The target is a DUF4376 domain containing protein from Laribacter hongkongensis.

Target sequence: MTMHISYHPQNGIALGPVELSADPLQPDHFIQQAYATPDHVPGDVPADHVACYLDASGLPPYSHTDGRWIVKRDWRDVQLYLCTGEAYVLGAYVDGMSFAGIGELPAWLTSIAPPDDVHVWSGDTWVIDHEREAARLLELRDRALESLPAWEKYERAAGIEHAGQRWLTTSAALQDIRDVLLAGAVPGDQWVTADRQIVPMALPELQSLWQAITARGAQIYQHRLEMEQQIAGMSRKQLEAFQPGWPEPAQA

Starting minibinder: MFVFQIPEGYEVSKVEVSPIDSDDPYDYLSIEEVERNGNRYLVVEAYNKDNPDALIRVKVTLRPRR

Predicted structure:
């Protein structure tokens, strides 16, 4: 049994053992395998390296007699990045160049992930591109401002606590209250709570509920304006985390 | 399996084998030169266990014998 190690014709990496076949016309001879070597793959190859069978020109030889095992850096399990921050897919062409992940890392690639989308590779480290950062800041500010009308609409419709009860403040509920106040009489001297319970309700009590509703609406609008002012002064990091809402109570 | 008759007066200097429809490298590769009745042939067999129907592309580079 004669075993060689098959190696990849393009990069020389070991593929596995192959058994040489006896020549049926010459019983004492073996059919030769191209791109296969009797040389064992080197032991003690570092985890970030790979053995490649290469000739003097650095290419996998057709005949093993022209080659030997060479240990090279192996980037195939490492995510690589273009200098502009995009993830690099091994073998992809960029400006007519490509990298298969074996050997010295090209200058147009880095193994260091960008911290965020506003950095560019300087050749040694990621540095902030101030033009990108300014554009991103404007985009985030606009997104934060655009979230405020939906927050206000939601808060206005979320109901209200008044006189020991919870009341609906949906558009339909508000219209019902306005209609009754305009008519000057509460049908049956009763009203329905948010929990669908019927309770006594005189006209002055409905007027008081309406006054509470309008006061809450003013508080909601005032807070929306406060958030608009806060957004104008926020950093990029604060804007990335922004969600509209009521302020948190201070810690005791 | 790929079989290529090597023209008289030439020898093979390089063989490139690539899968056509798979990203995975082949799990098995055998490249043999076989002589029969005075004719020489290059025989290539490659397959991938995870994609056994994958086609391969074989590019053979020749040079004059001297």
């Amino acid at each position: 049994m004669t075993m060689h190690i098959s190696y990849h014709p393009q990069n020389g990496i070991a593929l596995g053992p192959v058994e040489l076949s006896a020549d049926p016309l010459q019983p004492d001879h073996f059919i030769q395998q191209a791109y296969a070597t009797p040389d064992h793959v080197p032991g003690d190859v570092p985890a970030d390296h790979v053995a490649c069978y290469l000739d003097a020109s650095g290419l996998p030889p057709y005949s093993h007699t022209d080659g030997r095992w060479i240990v090279k850096r192996d980037w195939r399990d490492v995510q690589l990045y273009l200098c502009t921050g995009e993830a690099y897919v091994l073998g992809a062409y960029v400006d007519g160049m490509s990298f298969a992940g074996i050997g010295e890392l090209p200058a147009w690639l880095t193994s260091i992930a960008p911290p965020d989308d506003v950095h560019v590779w300087s050749g040694d480290t990621w540095v902030i591109d101030h033009e990108r950062e300014a554009a991103r800041l404007l985009e985030l500010r606009d997104r934060a401002l655009e979230s405020l009308p939906a927050w206000e609409k939601y808060e206005r419709a979320a109901g209200i606590e008044h006189a020991g009860q919870r009341w609906l403040t949906t558009s339909a509920a508000l219209q019902d209250i306005r209609d009754v106040l305009l008519a000057g009489a509460v049908p049956g001297d009763q009203w329905v709570t948010a929990d669908r319970q019927i309770v006594p309700m005189a006209l002055p009590e409905l007027q008081s509920l309406w006054q509470a509703i309008t006061a809450r609406g003013a508080q909601i609008y005032q807070h929306r304006l406060e958030m608009e002012q806060q957004i104008a002064g926020m950093s990029r990091k604060q804007l990335e985390a922004f969600q509209p809402g009521w302020p948190e109570p201070a810690q005791a | 399996m790929f079989v290529f008759q090597i023209p008289e007066g030439y020898e093979v200097s390089k063989v490139e084998v690539s899968p056509i429809d798979s990203d995975d490298p082949y799990d098995y590769l055998s490249i043999e030169e076989v002589e029969r009745n005075g004719n020489r042939y290059l025989v290539v067999e490659a397959y991938n266990k995870d994609n056994p129907d994958a086609l391969i592309r074989v590019k053979v580079t020749l040079r004059p014998r001297r």

All structures and binding outcomes here come from computation, and none was measured in an experiment.

## Trial 1: V17F and I31K

Together, the binder edits V17F and I31K were predicted to impair binding. Binder I31 had made backbone hydrogen bonds to target Q33 and A34 and packed against A34 and Y35, while V17 only grazed target Q10. The variant could not be placed reliably on the target. A charged lysine may have suited that packing site poorly, but the bulkier phenylalanine could also have been responsible. Neither edit was kept.

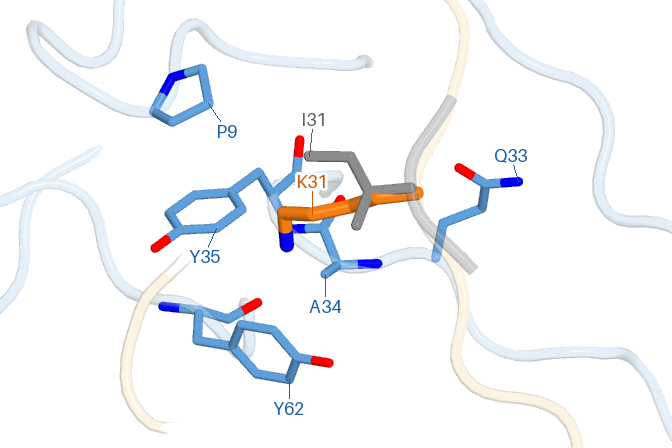
I31K overlaid on the earlier design's pose near target P9, Q33, A34, Y35 and Y62, with the old side chain gray, the new one orange and target residues blue. Here and below, any dashes link polar atoms that lie close in one sampled model; the text counts only contacts that most of the models share.

## Trial 2: K14R, L29I and T61I

Predicted affinity was higher with K14R, L29I and T61I. In the binder's third strand, I29 retained the leucine's backbone hydrogen bond to target S6 and its packing on P9 and L15, and also reached H8. Position 14 still only brushed target Y35, and position 61 had no stable contact. Isoleucine's branching near the backbone favors strands and may have helped, though this trial did not separate the edits. All three were carried forward.

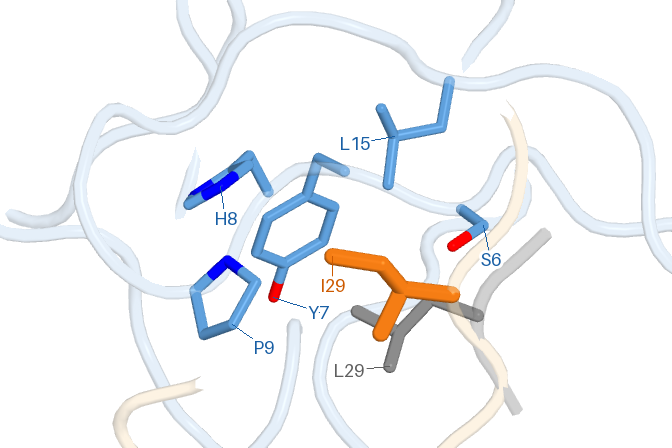
L29I beside target S6, Y7, H8, P9 and L15.

## Trial 3: I20V

I20V left predicted affinity about the same. This binder loop position made no lasting contact with the target as either isoleucine or valine, so removing a methyl group probably mattered little. The best design so far kept I20.

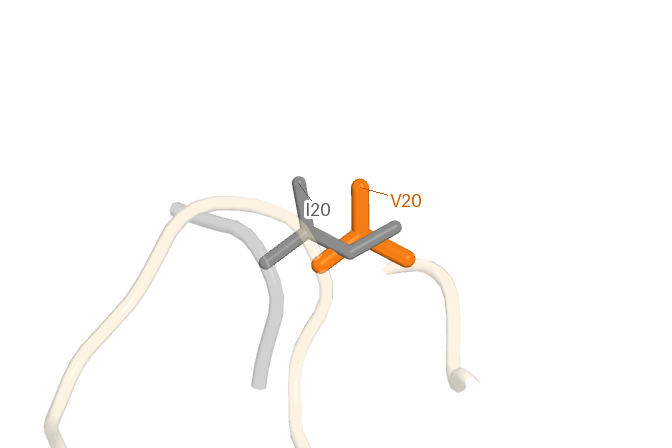
I20V, with no target residue close enough to be drawn.

## Trial 4: D24K and Y26F

The loop edits D24K and Y26F were predicted to improve binding. Binder position 24 reversed its charge without gaining a steady contact, and position 26 lost its hydroxyl while remaining in marginal contact with target L15. The contacts did not explain the gain or show which edit supplied it. Both joined the best design so far.

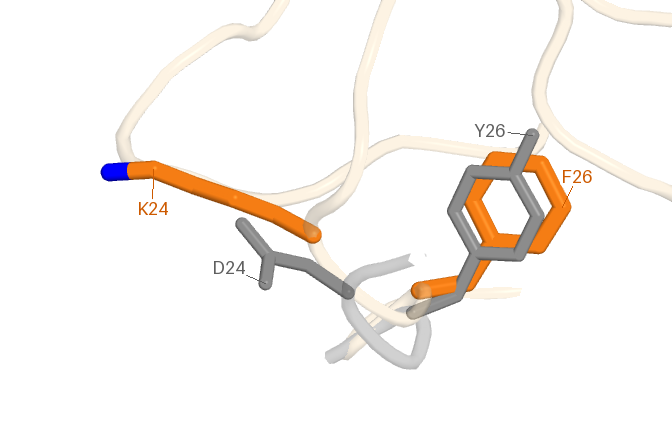
Y26F and D24K, with no target residue near enough to be shown.

## Trial 5: E8S and I29L

With E8S and I29L, predicted affinity was much lower. Binder position 8, in a loop, had no steady target contact before or after. Leucine at 29 still packed on target P9 but lost H8, L15 and the backbone hydrogen bond to S6. Binder V17 also lost a backbone hydrogen bond to target Q10. The visible damage centered on position 29, although E8S could have contributed. Both edits were dropped.

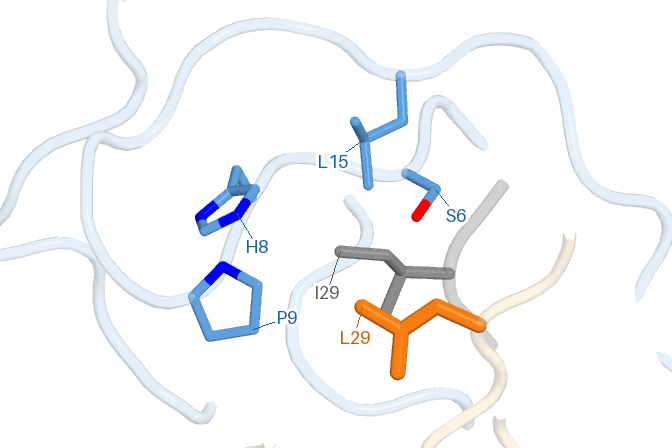
I29L with target S6, H8, P9 and L15.

## Trial 6: I29L

On its own, I29L was predicted to impair binding. The same contacts with target S6, H8, L15 and Q10 disappeared, which isolated a preference for isoleucine in this design. Leucine had allowed the S6 bond in the starting design, so the difference probably lay in how well each shape seated the strand in its surroundings. The milder decline than in trial 5 suggested that E8S had carried a cost too. I29 stayed.

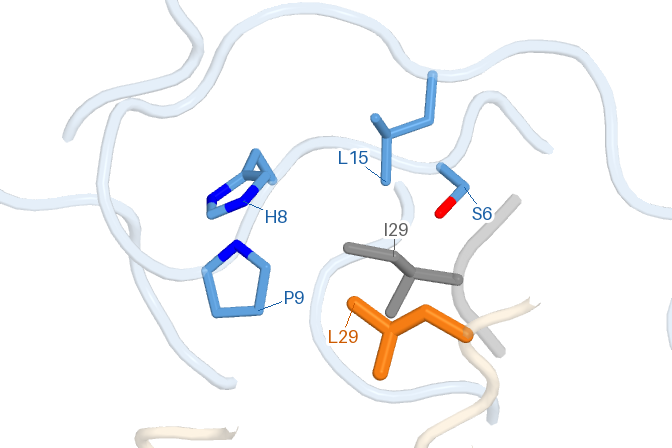
I29L as a single edit, next to target S6, H8, P9 and L15.

## Trial 7: R14T

R14T lowered predicted affinity sharply. The arginine, in the binder's second strand, had made only glancing contact with target Y35, yet the threonine variant had no dependable bound pose. So light a contact did not account for so large an effect. The arginine's length or positive charge may have mattered in a way the contacts did not reveal, and it was retained.

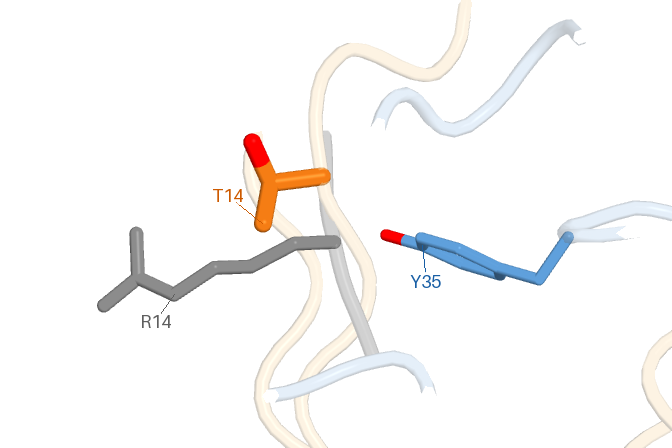
R14T near target Y35.

## Trial 8: R14A

Predicted affinity was also lower with R14A, though less severely than with threonine. Alanine brushed target Y35 as arginine had, and binder V15 even gained a backbone hydrogen bond to target Q10. The contacts again left the decline unexplained, but both replacements were consistent with a preference for a long, basic side chain. The edit was not kept.

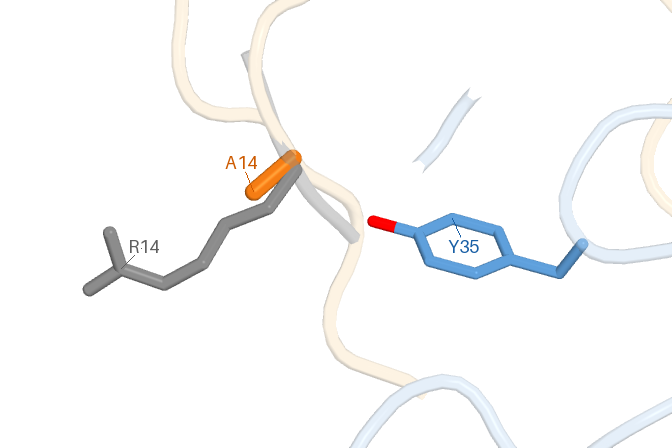
R14A near target Y35.

## Trial 9: N51D

N51D was predicted to improve binding. Neither asparagine nor aspartate at this binder loop position held a contact with the target. Elsewhere, binder E32 gained a hydrogen bond to target S21, while packing was lost between binder V15 and target Y62, binder I29 and target P9, and binder R36 and target L25. The benefit was presumably indirect, perhaps through the added negative charge or a shift in pose. D51 was carried forward.

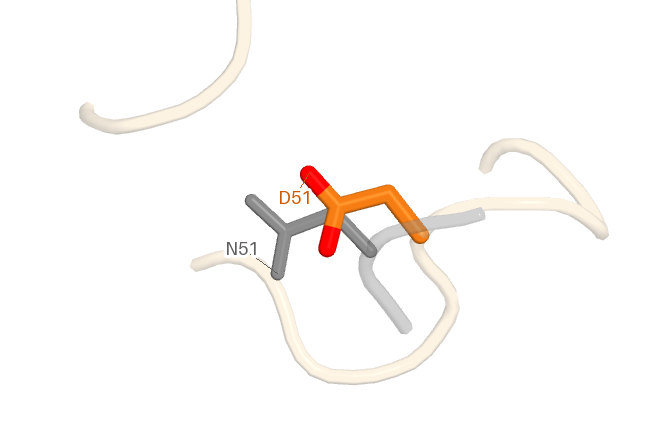
N51D, with no target residue within drawing range.

## Trial 10: S30T and E32S

Combining S30T with E32S gave a lower predicted affinity. In the binder's third strand, S30 had hydrogen bonded to target Q33, which threonine only grazed. E32 had hydrogen bonded to target S21 and Q33 and packed on target I31 and Q33, whereas the shorter serine kept only the Q33 packing. Binder I31 also lost its backbone bond to Q33. Added packing on target P9 and Y62 apparently did not make up for the weakened polar network, and both edits were discarded.

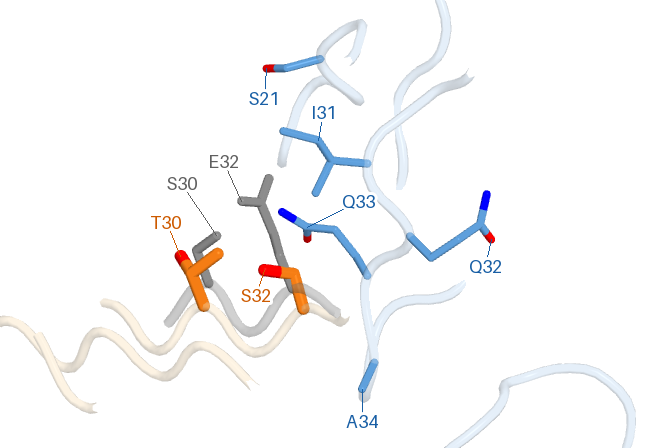
E32S and S30T facing target S21, I31, Q32, Q33 and A34.

## Trial 11: I31R, E32D and R36Q

I31R, E32D and R36Q together were predicted to impair binding severely. No reliable pose remained. Arginine put a charge where binder I31 had packed on target A34 and Y35, and aspartate shortened the side chain that had reached target S21 and Q33. Binder R36 had no steady contact at this stage. The first two edits were the likelier causes, but none was isolated and none was kept.

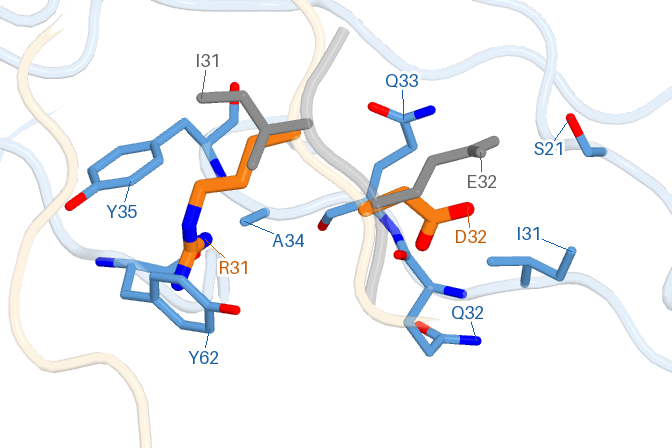
I31R and E32D overlaid on the earlier design's pose, with target S21, I31, Q32, Q33, A34, Y35 and Y62.

## Trial 12: E16S, I29L and R36V

Predicted affinity fell with E16S, I29L and R36V. Binder S16 formed a hydrogen bond to target Q10, on which glutamate had packed, and position 36 stayed without a stable contact. L29 packed on target P9 and L15 but lost H8 and the S6 backbone bond, and binder V17 lost its hold on target P9 and Q10. Despite new contacts elsewhere, including one from binder R14 to the backbone of target P60, the pattern resembled trial 6 and pointed tentatively to I29L. All three edits were dropped.

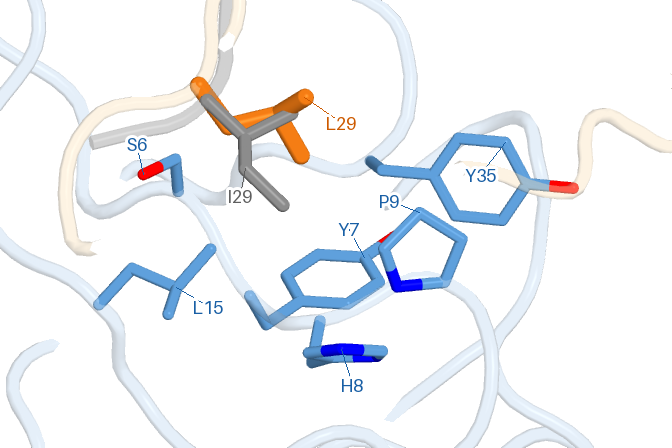
I29L among target S6, Y7, H8, P9, L15 and Y35.

## Trial 13: R14E and I29Y

The pair R14E and I29Y made predicted affinity much lower. The variant could not be positioned with confidence. Glutamate reversed the charge at binder position 14, near target Y35, and tyrosine placed a large ring where isoleucine had fitted against target H8 and L15. Both positions had already proved sensitive, so either edit might have been enough. The best design so far was unchanged.

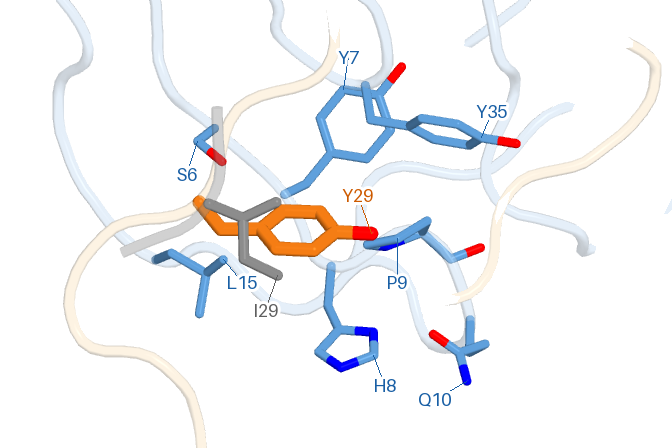
I29Y overlaid on the earlier design's pose, near target S6, Y7, H8, P9, Q10, L15 and Y35.

## Trial 14: S13Q and E33D

S13Q with E33D was predicted to improve binding. Binder D33 kept the hydrogen bond to target Y62, gave up packing on it, and added a backbone-to-backbone hydrogen bond with target Q32. The shorter acid may have let the third strand lie closer to the target. Binder R36 regained packing on target L25, although E32 lost contact with target Q33 and V17 stopped packing on target P9. Binder Q13 only brushed target Y35, so its share of the gain was unclear. Both edits were carried forward.

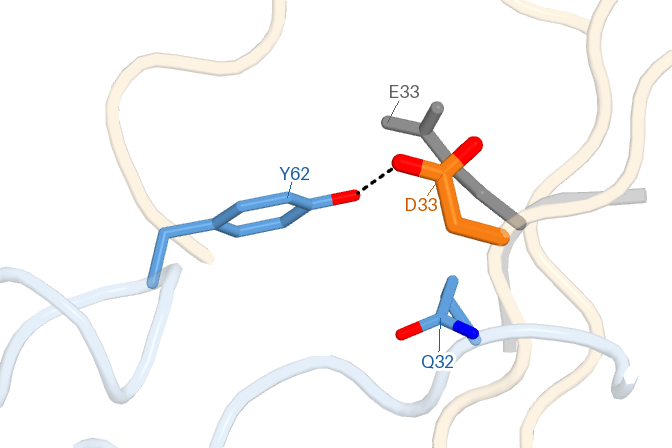
E33D beside target Q32 and Y62.

## Trial 15: I31L and E32V

Predicted affinity dropped steeply with I31L and E32V. Binder L31 preserved the backbone bonds to target Q33 and A34 and still packed on Y35, but no longer on A34. Binder V32 packed on target I31 but had no polar group to bond with S21. Binder I29 also lost its backbone bond to target S6. Hydrophobic character alone seemed insufficient along this strand, though the cost could not be divided between the edits. Neither was retained.

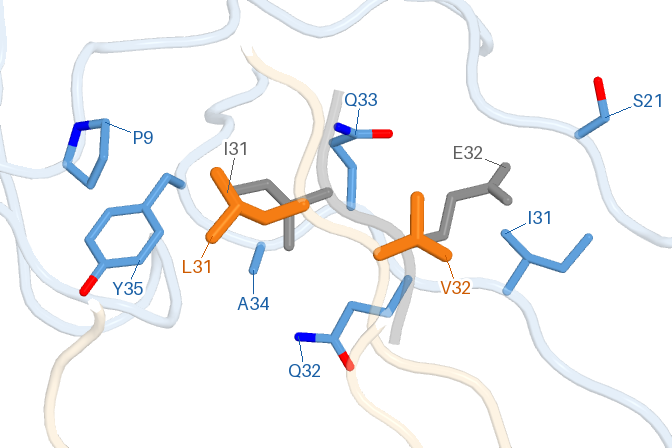
I31L and E32V with target P9, S21, I31, Q32, Q33, A34 and Y35.

## Trial 16: I31F and D33Q

I31F and D33Q were predicted to impair binding greatly. The model gave no trustworthy pose. Phenylalanine may have been too bulky for the binder's site against target A34 and Y35, while glutamine lengthened and neutralized the side chain that had bonded to target Y62. Either could have disturbed the neighboring backbone bonds, and both were dropped.

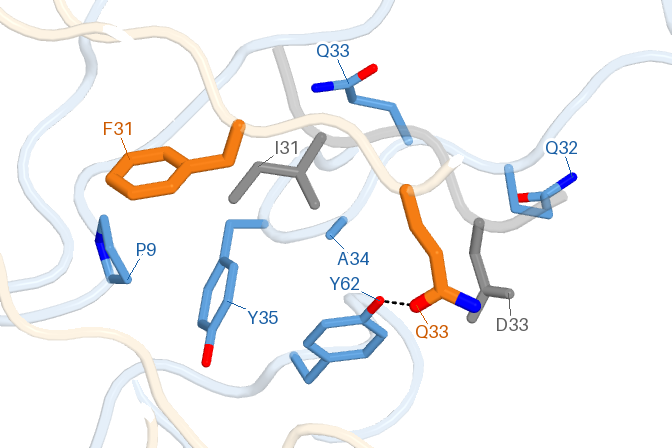
I31F and D33Q overlaid on the earlier design's pose, with target P9, Q32, Q33, A34, Y35 and Y62.

## Trial 17: V17L, Y28L and E32I

With V17L, Y28L and E32I, predicted affinity was far lower. Binder L17 packed on target P9, where valine had only skimmed H8 and Q10, and binder L28 lost the tyrosine's faint contact with target P17 and V18. Like valine before it, isoleucine at 32 packed on target I31 but could not bond to S21. That recurring loss suggested a need for a polar tip, although the other edits may have contributed. None was kept.

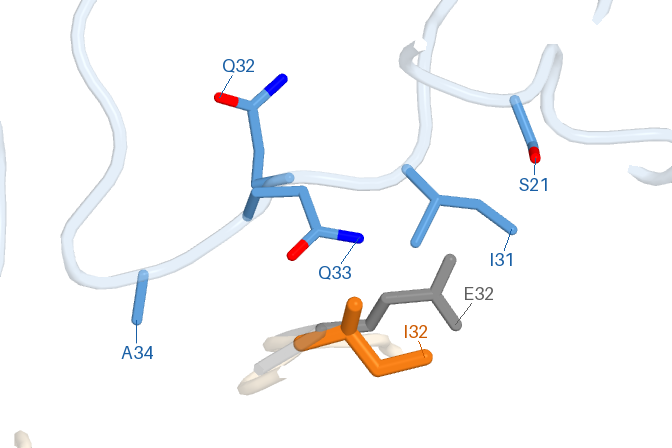
E32I facing target S21, I31, Q32, Q33 and A34.

## Trial 18: F26W

F26W alone was predicted to impair binding by a large margin. Phenylalanine in this binder loop had lightly touched target L15, and tryptophan made no steady contact. That small change did not explain the decline, though the larger ring may have disturbed the loop leading into the third strand. F26 stayed.

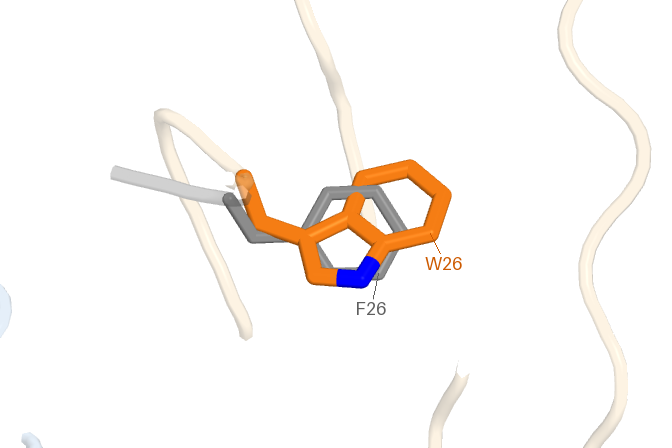
F26W, with no target residue close enough to appear.

## The final design and what the target favors

The best design overall came from trial 14 and carried S13Q, K14R, D24K, Y26F, L29I, E33D, N51D and T61I. Its predicted affinity was far higher than that of the starting design, and its interface was modelled with confidence.

Final sequence: MFVFQIPEGYEVQRVEVSPIDSDKPFDYISIEDVERNGNRYLVVEAYNKDDPDALIRVKVILRPRR

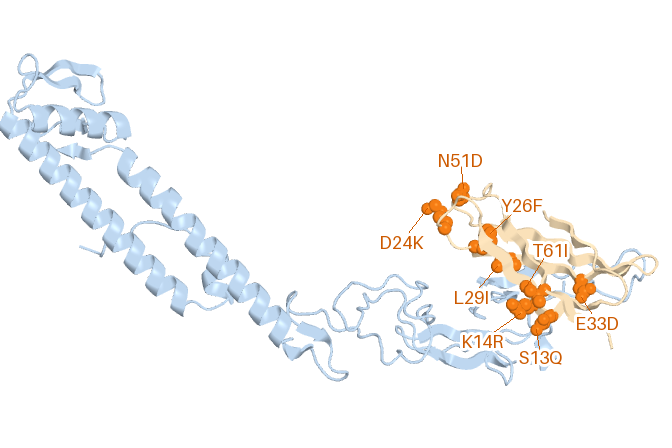
The whole final complex, with the target pale blue, the binder pale orange and the side chains that differ from the start as orange spheres.

The predictions favored an interface built on the binder's third strand, with backbone hydrogen bonds from I29 to target S6, from I31 to target Q33 and A34, and from D33 to target Q32. At the strand's far end, R36 formed a salt bridge with target D23 and packed on L25. The second strand added support, with V12 on target Y62, V15 bonding to and packing on target Y35, and E16 on target Q10.

Along the third strand, the predictions favored isoleucine at 29 against target H8 and L15, a small serine at 30 for target Q33, and isoleucine at 31 against target A34 and Y35. They also favored a long glutamate at 32 to reach target S21, and a short acid at 33 for target Y62. The preferences at 30 through 33 were less certain, because those positions were only changed alongside others. Arginine at 14, phenylalanine at 26 and aspartate at 51 were preferred despite making little or no direct contact.

The clearest choices to avoid were leucine at 29, threonine or alanine at 14, and tryptophan at 26, each of which lowered predicted affinity on its own. Every variant that replaced binder I31 or E32 also had lower predicted affinity, so the predictions favored leaving both in place rather than adding charge or bulk at 31, or a shorter or nonpolar side chain at 32.